# Substitutions in a minibinder against Capnocytophaga hemagglutinin

The target is hemagglutinin from Capnocytophaga.

Target sequence: MAKQMTFKQEHYTAVADFIAVSFERDLSDFSQTFKTMNDSYLEKFKQAIETAKNSVSATELRMQQKETTKNLYEKAKELSNIVLLLKKYAKRANVDVSMLQETANQLRAKNVETPIKTLRDALPYLTSAANKMEDMPDNFLDKILPLITSLENLNTEQNRLMNEGKKISNERKPIYKNLYKYISEIADAGKIIYKDSYKKSEYTISKILARVQSKVKDLKEKE

Starting binder sequence: SEEARKEFQEFLKEHSKAFPQLVADFEASQEEDGFTNPDDLIQFELLVGLLAEELRSSIKEYLES

Predicted starting complex, target first:
């Protein structure tokens, strides 16, 4: 089961949906006070909502990001375990590997760029000291460079996917800002028109959000 | 006036709950993979903006009443 823990996009467009219902019902009051808030304005608002809803989530990109990150962390853990063993071989042989003091912890903490550089820089020294580490299996150090290379490739792919996500988001930002304009204008106008009315709460963003959150809770409890 | 003060205080009490709940909802949606969905971040920022604008307007209305 794929549990996509995305921010609940229904929060933003759900707020808009609540306002659209109230605004359409109350349209004559709005247009009487603010002449441009008429049928044409309502139609444009509904279109802004539909455009925001049809702005397709980057689901495939998100799946690629999760897979790349999973593979990156698995390889980092594998390298961390190799570094821990290497430190034990070095300790038994009185070989100084203090430059690797934080390396295994960094890899377990999912920080890969610094420990990769540290290990790459240390490889010539480790290779020259290999014959002193008598407990270390032959060819043990041969595991390090392929893992470093794999981590570098995965880190590069992770950065590429992050940049691709930013590009898609920037292309979609005007759509969300256009909807924001309508929500902000209508909510502000509605609070003015209905200053002394029970309807003011239907144009109060904090109260609309509470209704959205209550609806989401009710749906989860019925599952 | 006393009535305006009570209305503003009631608004503040309810409004102050909305922002922490929105932050909690956003944080609960986060994967532990080091990525933040940029679309979700933009929508979260815009919802925060709507709440901030509402608070600012309510403060201005109270001070001018």
């Amino acid at each position: 089961m794929a549990k996509q823990m995305t921010f609940k996009q229904e929060h933003y467009t759900a707020v808009a949906d609540f306002i659209a219902v109230s605004f359409e019902r109350d349209l004559s009051d709005f247009s009487q006070t603010f002449k441009t808030m008429n049928d044409s304005y309502l139609e444009k608002f509904k279109q802004a909502i539909e455009t925001a809803k049809n702005s397709v989530s980057a689901t495939e990109l998100r799946m690629q990001q999760k897979e790349t990150t999973k593979n990156l962390y698995e390889k980092a853990k594998e390298l961390s375990n190799i570094v821990l063993l290497l430190k034990k071989y070095a300790k038994r042989a009185n070989v100084d590997v203090s430059m690797l003091q934080e390396t295994a912890n960094q890899l377990r903490a999912k920080n890969v760029e610094t420990p990769i550089k540290t290990l790459r820089d240390a490889l010539p020294y480790l290779t020259s000291a290999a014959n002193k580490m008598e407990d270390m299996p032959d060819n043990f150090l041969d595991k390090i460079l392929p893992l470093i290379t794999s981590l570098e490739n995965l880190n590069t792919e992770q950065n590429r996917l992050m940049n691709e996500g930013k590009k898609i988001s920037n292309e979609r930002k005007p759509i969300y800002k256009n909807l924001y304009k309508y929500i902000s204008e209508i909510a502000d106008a509605g609070k003015i028109i209905y200053k002394d009315s029970y309807k003011k709460s239907e144009y109060t963003i904090s109260k609309i959000l509470a209704r959205v959150q209550s609806k989401v809770k009710d749906l989860k409890e019925k599952e | 006036s006393e009535e305006a003060r009570k209305e503003f205080q009631e608004f503040l009490k309810e409004h102050s709950k909305a922002f922490p709940q929105l932050v909690a909802d956003f944080e609960a949606s986060q994967e532990e993979d080091g990525f933040t969905n940029p679309d979700d971040l933009i929508q979260f920022e815009l919802l925060v903006g709507l709440l901030a604008e509402e608070l600012r307007s309510s403060i201005k209305e109270y001070l001018e009443s």

Every structure here, and every gain, loss or tie, is computed rather than measured.

## D39I+L51I

In our computational screen, D39I+L51I is predicted to weaken binding relative to the starting design, our first baseline. On the binder's second helix, D39 forms a salt bridge with target R172, which isoleucine trades for packing against G165. L51 rests on target I205, S206 and L209, whereas the β-branched I51 only grazes I205 and L209. Either loss could be responsible.

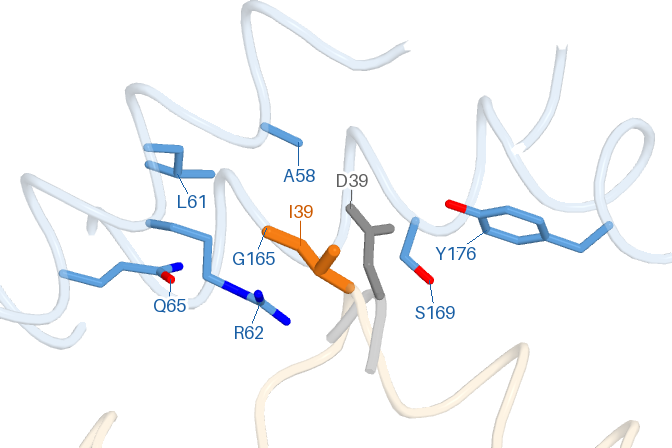
D39I near target R62, G165, S169 and Y176, with the old side chain gray, the new one orange and target residues blue. Each close-up shows one of several predicted models, with close polar atoms joined by dashes; only those that persist from model to model count as bonds in the text.

## A28L+D40G+Q43E+L51I

With A28L+D40G+Q43E+L51I, the binder is expected to bind far less tightly, and it cannot be placed reliably. In the baseline, A28 has no lasting contact, D40 hydrogen-bonds to the backbone of target F7, and Q43 lies against target Y12 and Y176. Glycine may loosen the helix and glutamate may bury a charge, on top of any cost from L51I.

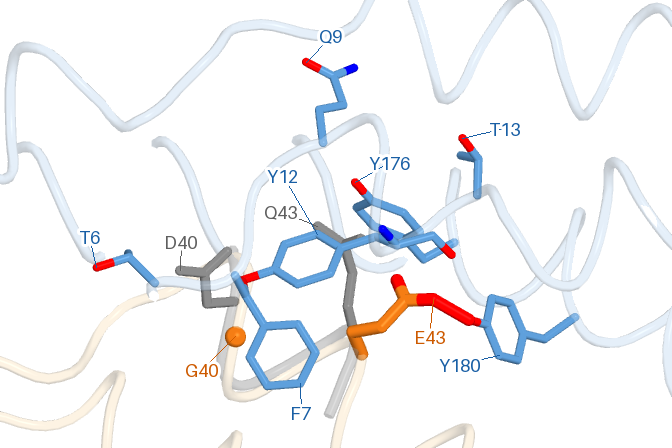
Q43E and D40G beside target T6, F7, Y12 and Y176.

## S29K+I42S

The S29K+I42S variant is predicted to perform far worse than the baseline, with no dependable binding geometry. S29 only brushes target F7, but I42 sits against target S169, K173 and Y176. A small polar serine would probably leave that patch uncovered, though the lysine may contribute too.

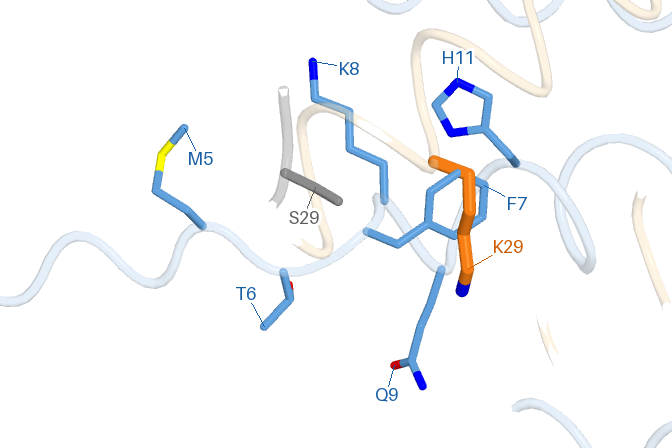
S29K, superposed on the baseline pose, near target F7, K8 and H11.

## E53D+E54L

Our screen predicts that E53D+E54L weakens binding sharply, leaving no credible complex. E53 hydrogen-bonds to target Y180 and S184. E54 pairs with target K191 and hydrogen-bonds to S206 and the backbone of I205 and S206. Aspartate may be too short for the first network, and a leucine side chain can make none of the polar bonds in the second.

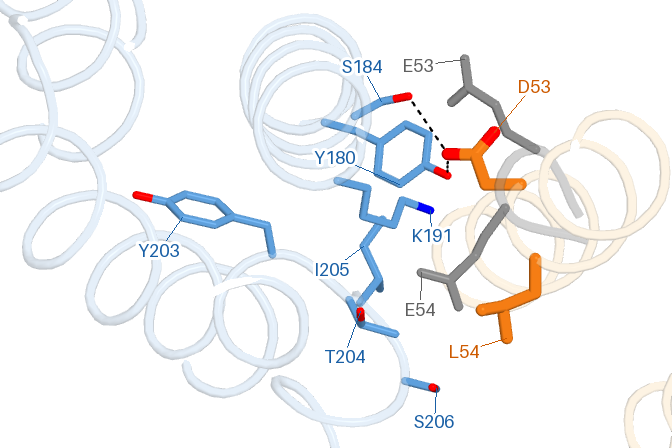
E54L and E53D among target Y180, S184, K191, I205 and S206.

## I42M+S58E

With I42M+S58E, the binder is expected to bind more tightly. M42 keeps the packing against target K173 and Y176, perhaps fitting more easily because it is flexible. S58 has no steady partner, while E58 just reaches target K191 and K200, where negative charge should be welcome. Either could supply the gain, and both carry forward into the new baseline.

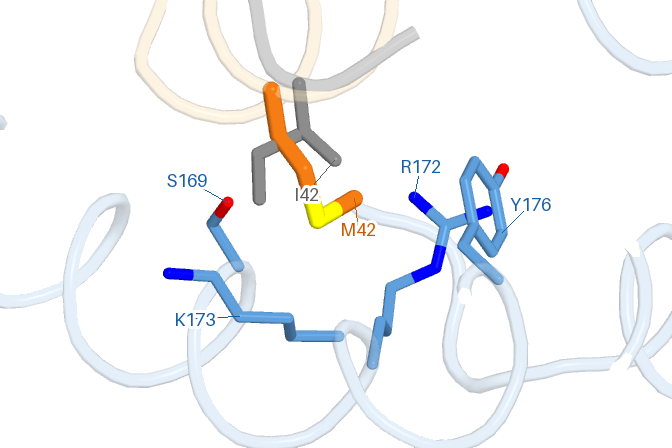
I42M against target S169, R172, K173 and Y176.

## H15S+D25S

Against the target, H15S+D25S is predicted to do worse than the baseline. Both positions lie on the first helix. H15 leans on target S206, which serine scarcely reaches, and position 25 exchanges hydrogen bonds to target H11 and Q213 for packing on F7. The shorter side chains seem to give up more than they recover.

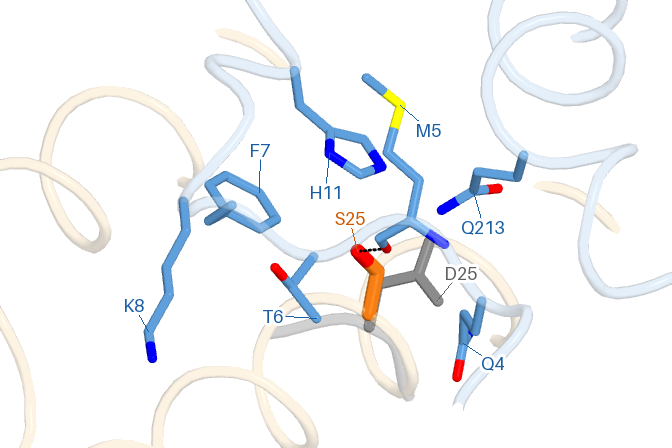
D25S near target F7, H11 and Q213.

## H15Y+G34I+F35S+Q43I

In the screen, H15Y+G34I+F35S+Q43I is predicted to weaken binding. The binder's loop loses both the G34 backbone hydrogen bond to target Y73 and the F35 packing across Q65, K66, T69 and M162. Y15 only skims target S206, and I43 swaps target Y12 for F7 and K8 while keeping Y176. Loop disengagement is a plausible cause, though it is not isolated.

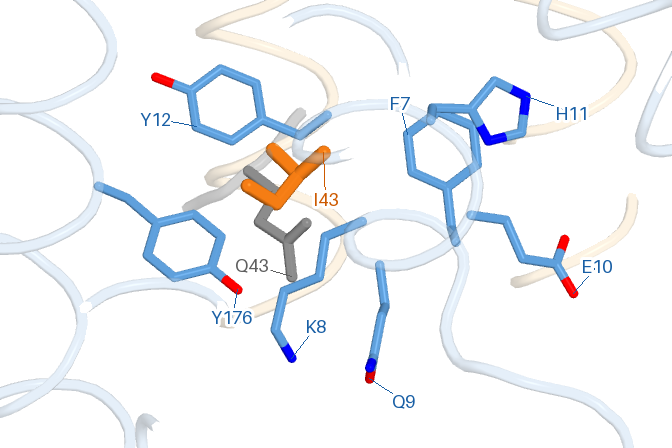
Q43I among target F7, K8, Y12 and Y176.

## L22N+D39I+Q43L+E54M

With L22N+D39I+Q43L+E54M, binding is expected to be much weaker, and no trustworthy pose emerges. L22 is marginal in this baseline, and Q43 contacts target Y12 and Y176. The clearest chemical losses are the D39 salt bridge to target R172 and the E54 network around target K191, neither of which a hydrophobic side chain can reproduce.

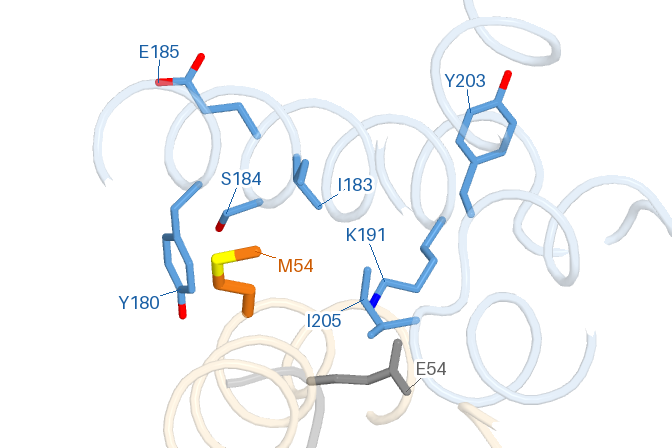
E54M, superposed on the baseline pose, near target S184, K191 and I205.

## F35L+L47I+L50F+E61D

The F35L+L47I+L50F+E61D variant is predicted to fall far below the baseline. L35 retains just a glancing contact with target T69, and the shorter D61 loses the salt bridge to target K195. I47 and F50 keep most of their predecessors' partners, so any penalty there may be one of shape that the contacts do not reveal.

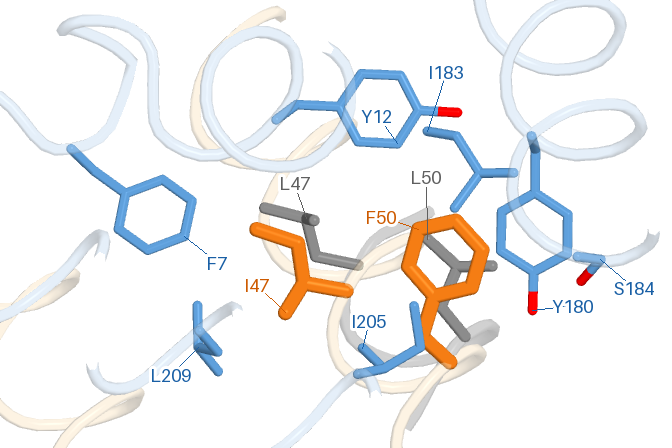
L50F and L47I against target F7, Y12, Y180, I183 and I205.

## D33W+F35R+P38R+L47V

Computationally, D33W+F35R+P38R+L47V weakens binding greatly. W33 lies against target R62 and K66 but forfeits the salt bridge to R62. R35 leaves the phenylalanine's patch for target Q158, and R38 puts positive charge beside target K166. V47 keeps the same neighbors. A charge mismatch with this basic surface is a reasonable inference.

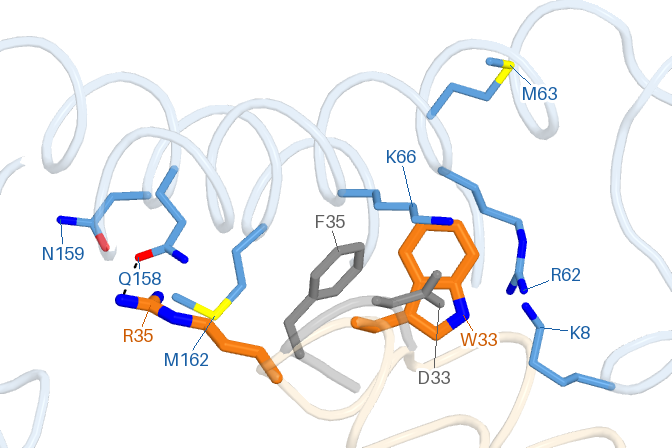
F35R and D33W near target R62, K66, Q158 and M162.

## D33S+L47Q+E58M+E61V

With D33S+L47Q+E58M+E61V, the binder is expected to bind far less tightly. Three carboxylates disappear, taking with them the salt bridges to target R62 and K195, although M58 settles against K191. Polar Q47 abandons target H11, Y12 and L209 for Y180. Electrostatics and hydrophobic packing probably both suffer.

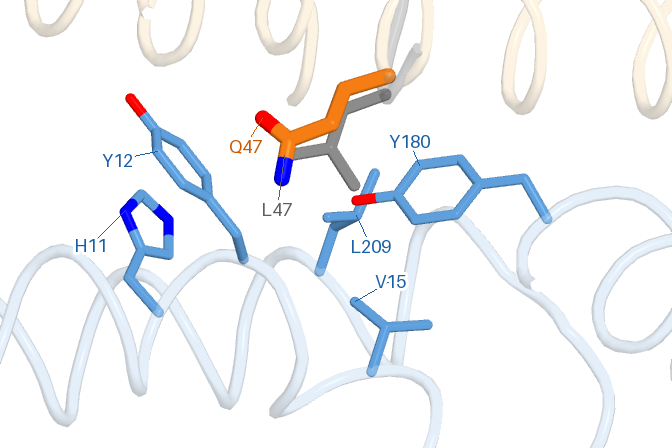
L47Q with target H11, Y12, Y180 and L209.

## F35M+L51F+E54Q+E58A

Against the target, F35M+L51F+E54Q+E58A is predicted to fare far worse than the baseline, and the binder docks differently. M35 still finds target Q65 and M162, but F51 and A58 have no stable contacts, and Q54 bonds to the backbone of target Q4 instead of its old partners. Position 54 may need its charge, although bulk at 51 could also displace the helix.

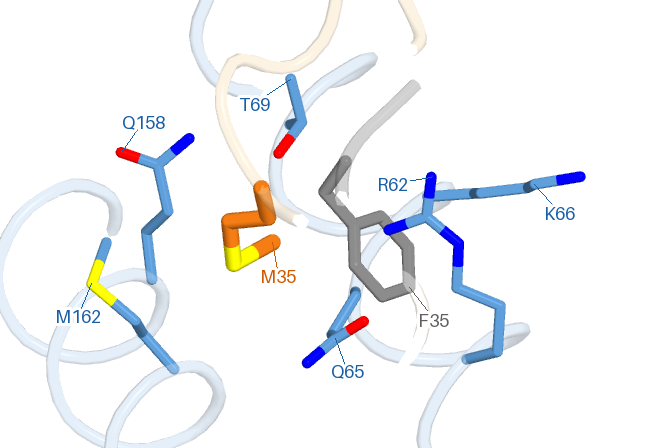
F35M beside target Q65, Q158 and M162.

## E7I+L22M+S29R+G34A

Our screen predicts a large loss of binding for E7I+L22M+S29R+G34A. Binder position 7 stays off the interface, M22 meets target F7, R29 trades packing on target K8 for a bond to the F7 backbone, and A34 keeps the bond to target Y73. Elsewhere, A18 leaves target S206 and D25 loses its bonds to H11 and Q213. These mixed changes do not readily explain so large a drop.

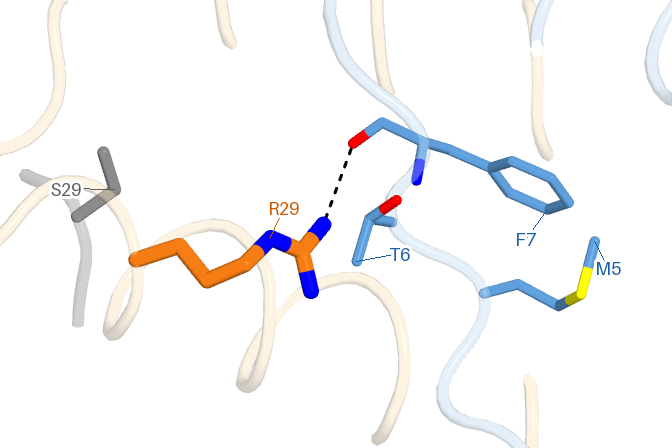
S29R near target M5, T6 and F7, with the old binder superposed on the new pose.

## K6E+E14D+P20S+Q43A

With K6E+E14D+P20S+Q43A, tighter binding is expected. A43 gives up target Y176 and nestles against F7, Q9 and Y12, suggesting that a small side chain suits this spot. D14 lightly touches target K207. Binder positions 6 and 20 make no steady contact, but removing proline may stabilize the first helix, and added negative charge may complement the basic site. The credit cannot be divided, and all four substitutions enter the baseline.

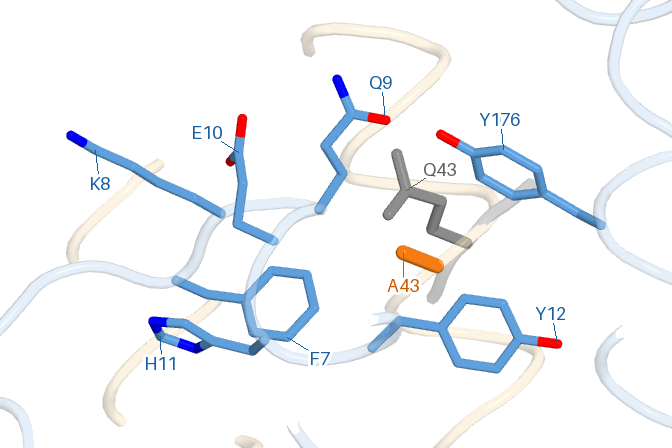
Q43A among target F7, Q9, Y12 and Y176.

## A18P+E31T+D40F+M42I

The A18P+E31T+D40F+M42I variant is predicted to perform far worse than this baseline. T31 loses the salt bridges to target R62 and K66, and F40 loses the hydrogen bond to the target Q9 backbone. P18 adds contacts with target L209 and A210 but may distort its helix. I42 still covers target S169 and Y176, so the reversion cannot be singled out.

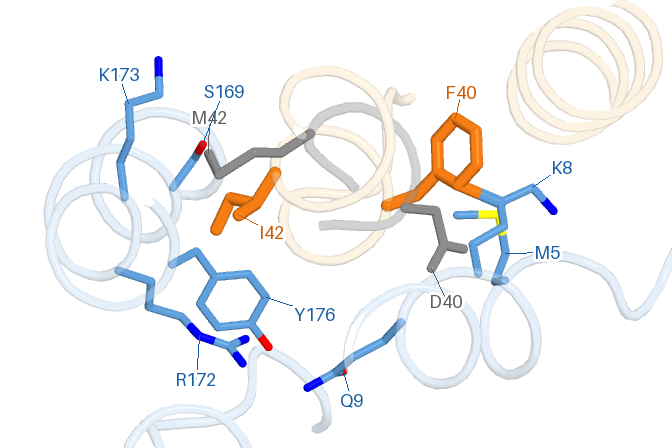
M42I and D40F near target K8, Q9, S169, R172 and Y176.

## Q9L+A28K+D33E+D40E

In the screen, Q9L+A28K+D33E+D40E is predicted to leave binding about unchanged, and the baseline stays. Binder position 9 remains out of contact, and K28 rests on target T6 as alanine does. E33 trades the salt bridge to target R62 for packing on K66, while E40 keeps target F7 but loses the bond to Q9. New hydrogen bonds, from S29 to the target F7 backbone and from D39 to target S169, may compensate.

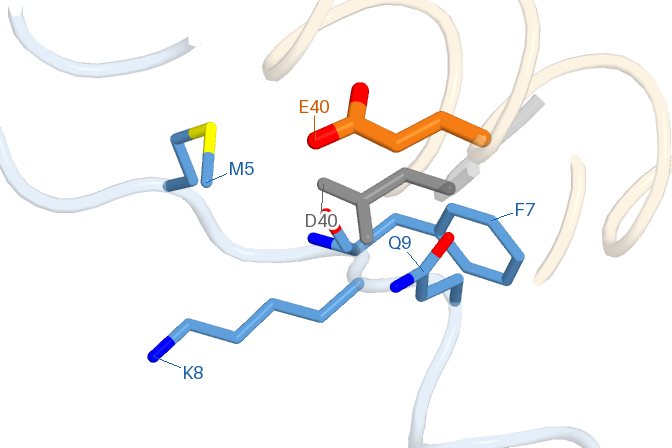
D40E beside target F7, K8 and Q9.

## A18V+F26Y+L47G+E53A

With A18V+F26Y+L47G+E53A, the binder is expected to bind much less tightly. G47 keeps only a backbone hydrogen bond to target Y12, where leucine fills the space among F7, H11, Y12 and V15. A53 loses the bonds to target Y180 and S184, and Y26 leaves target F7. The extra packing of V18 on target L209 and A210 apparently cannot offset this.

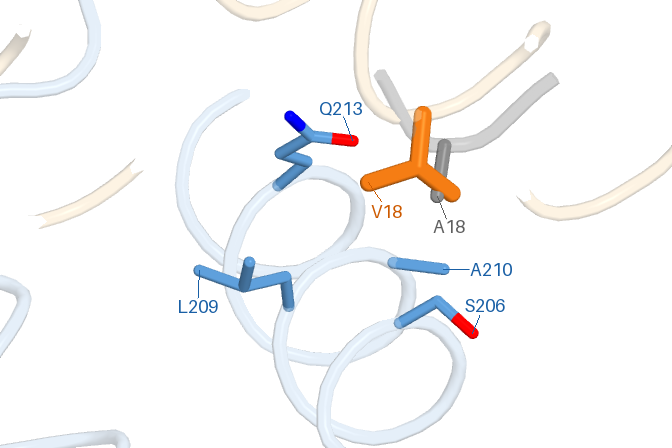
A18V near target S206, L209, A210 and Q213.

## The design carrying K6E+E14D+P20S+I42M+Q43A+S58E

The best design combines I42M+S58E with K6E+E14D+P20S+Q43A and is predicted to bind far better than the starting binder.

Final binder sequence: SEEAREEFQEFLKDHSKAFSQLVADFEASQEEDGFTNPDDLMAFELLVGLLAEELRSEIKEYLES

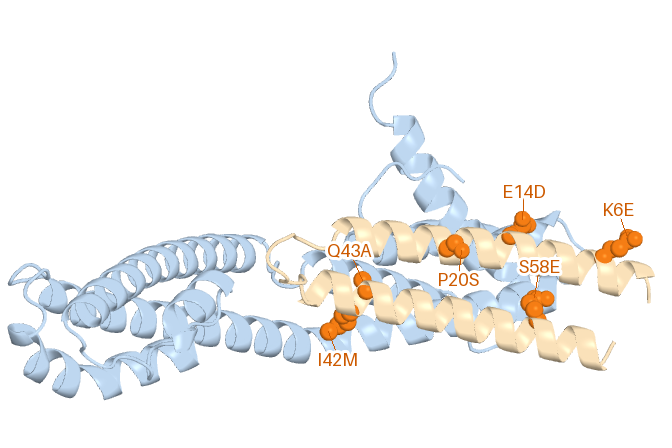
The final complex, with the target pale blue, the binder pale orange and side chains that differ from the start as orange spheres.

## What this target wants from a binder

The predictions favor a hydrophobic stripe on the binder's second helix, bordered by acidic residues. Because the substitutions come in groups, each positional preference is an inference. The stripe runs from M42 on target K173 and Y176, through a small A43 against Y12, to leucines at 46, 47, 50 and 51 covering target Y12, V15, Y180, I183 and I205. Binder L22, F26 and F44 gather around target F7.

Around that core, the models favor glutamate at 53 for target Y180 and S184, and at 54 for target K191 and the I205 and S206 backbone. Further carboxylates meet the target's basic residues: E31 and D33 at R62, D39 at R172, E58 at K200 and E61 at K195. Glutamate appears tolerable in place of aspartate at binder positions 33 and 40.

Every variant that replaces binder L47, E53 or E54 is predicted to bind far worse, and every one that replaces F35 or L51 also loses ground. The predictions argue against removing the interface carboxylates, putting arginine in or beside the loop that faces the basic surface, and exchanging the stripe's large hydrophobic side chains for small or polar ones.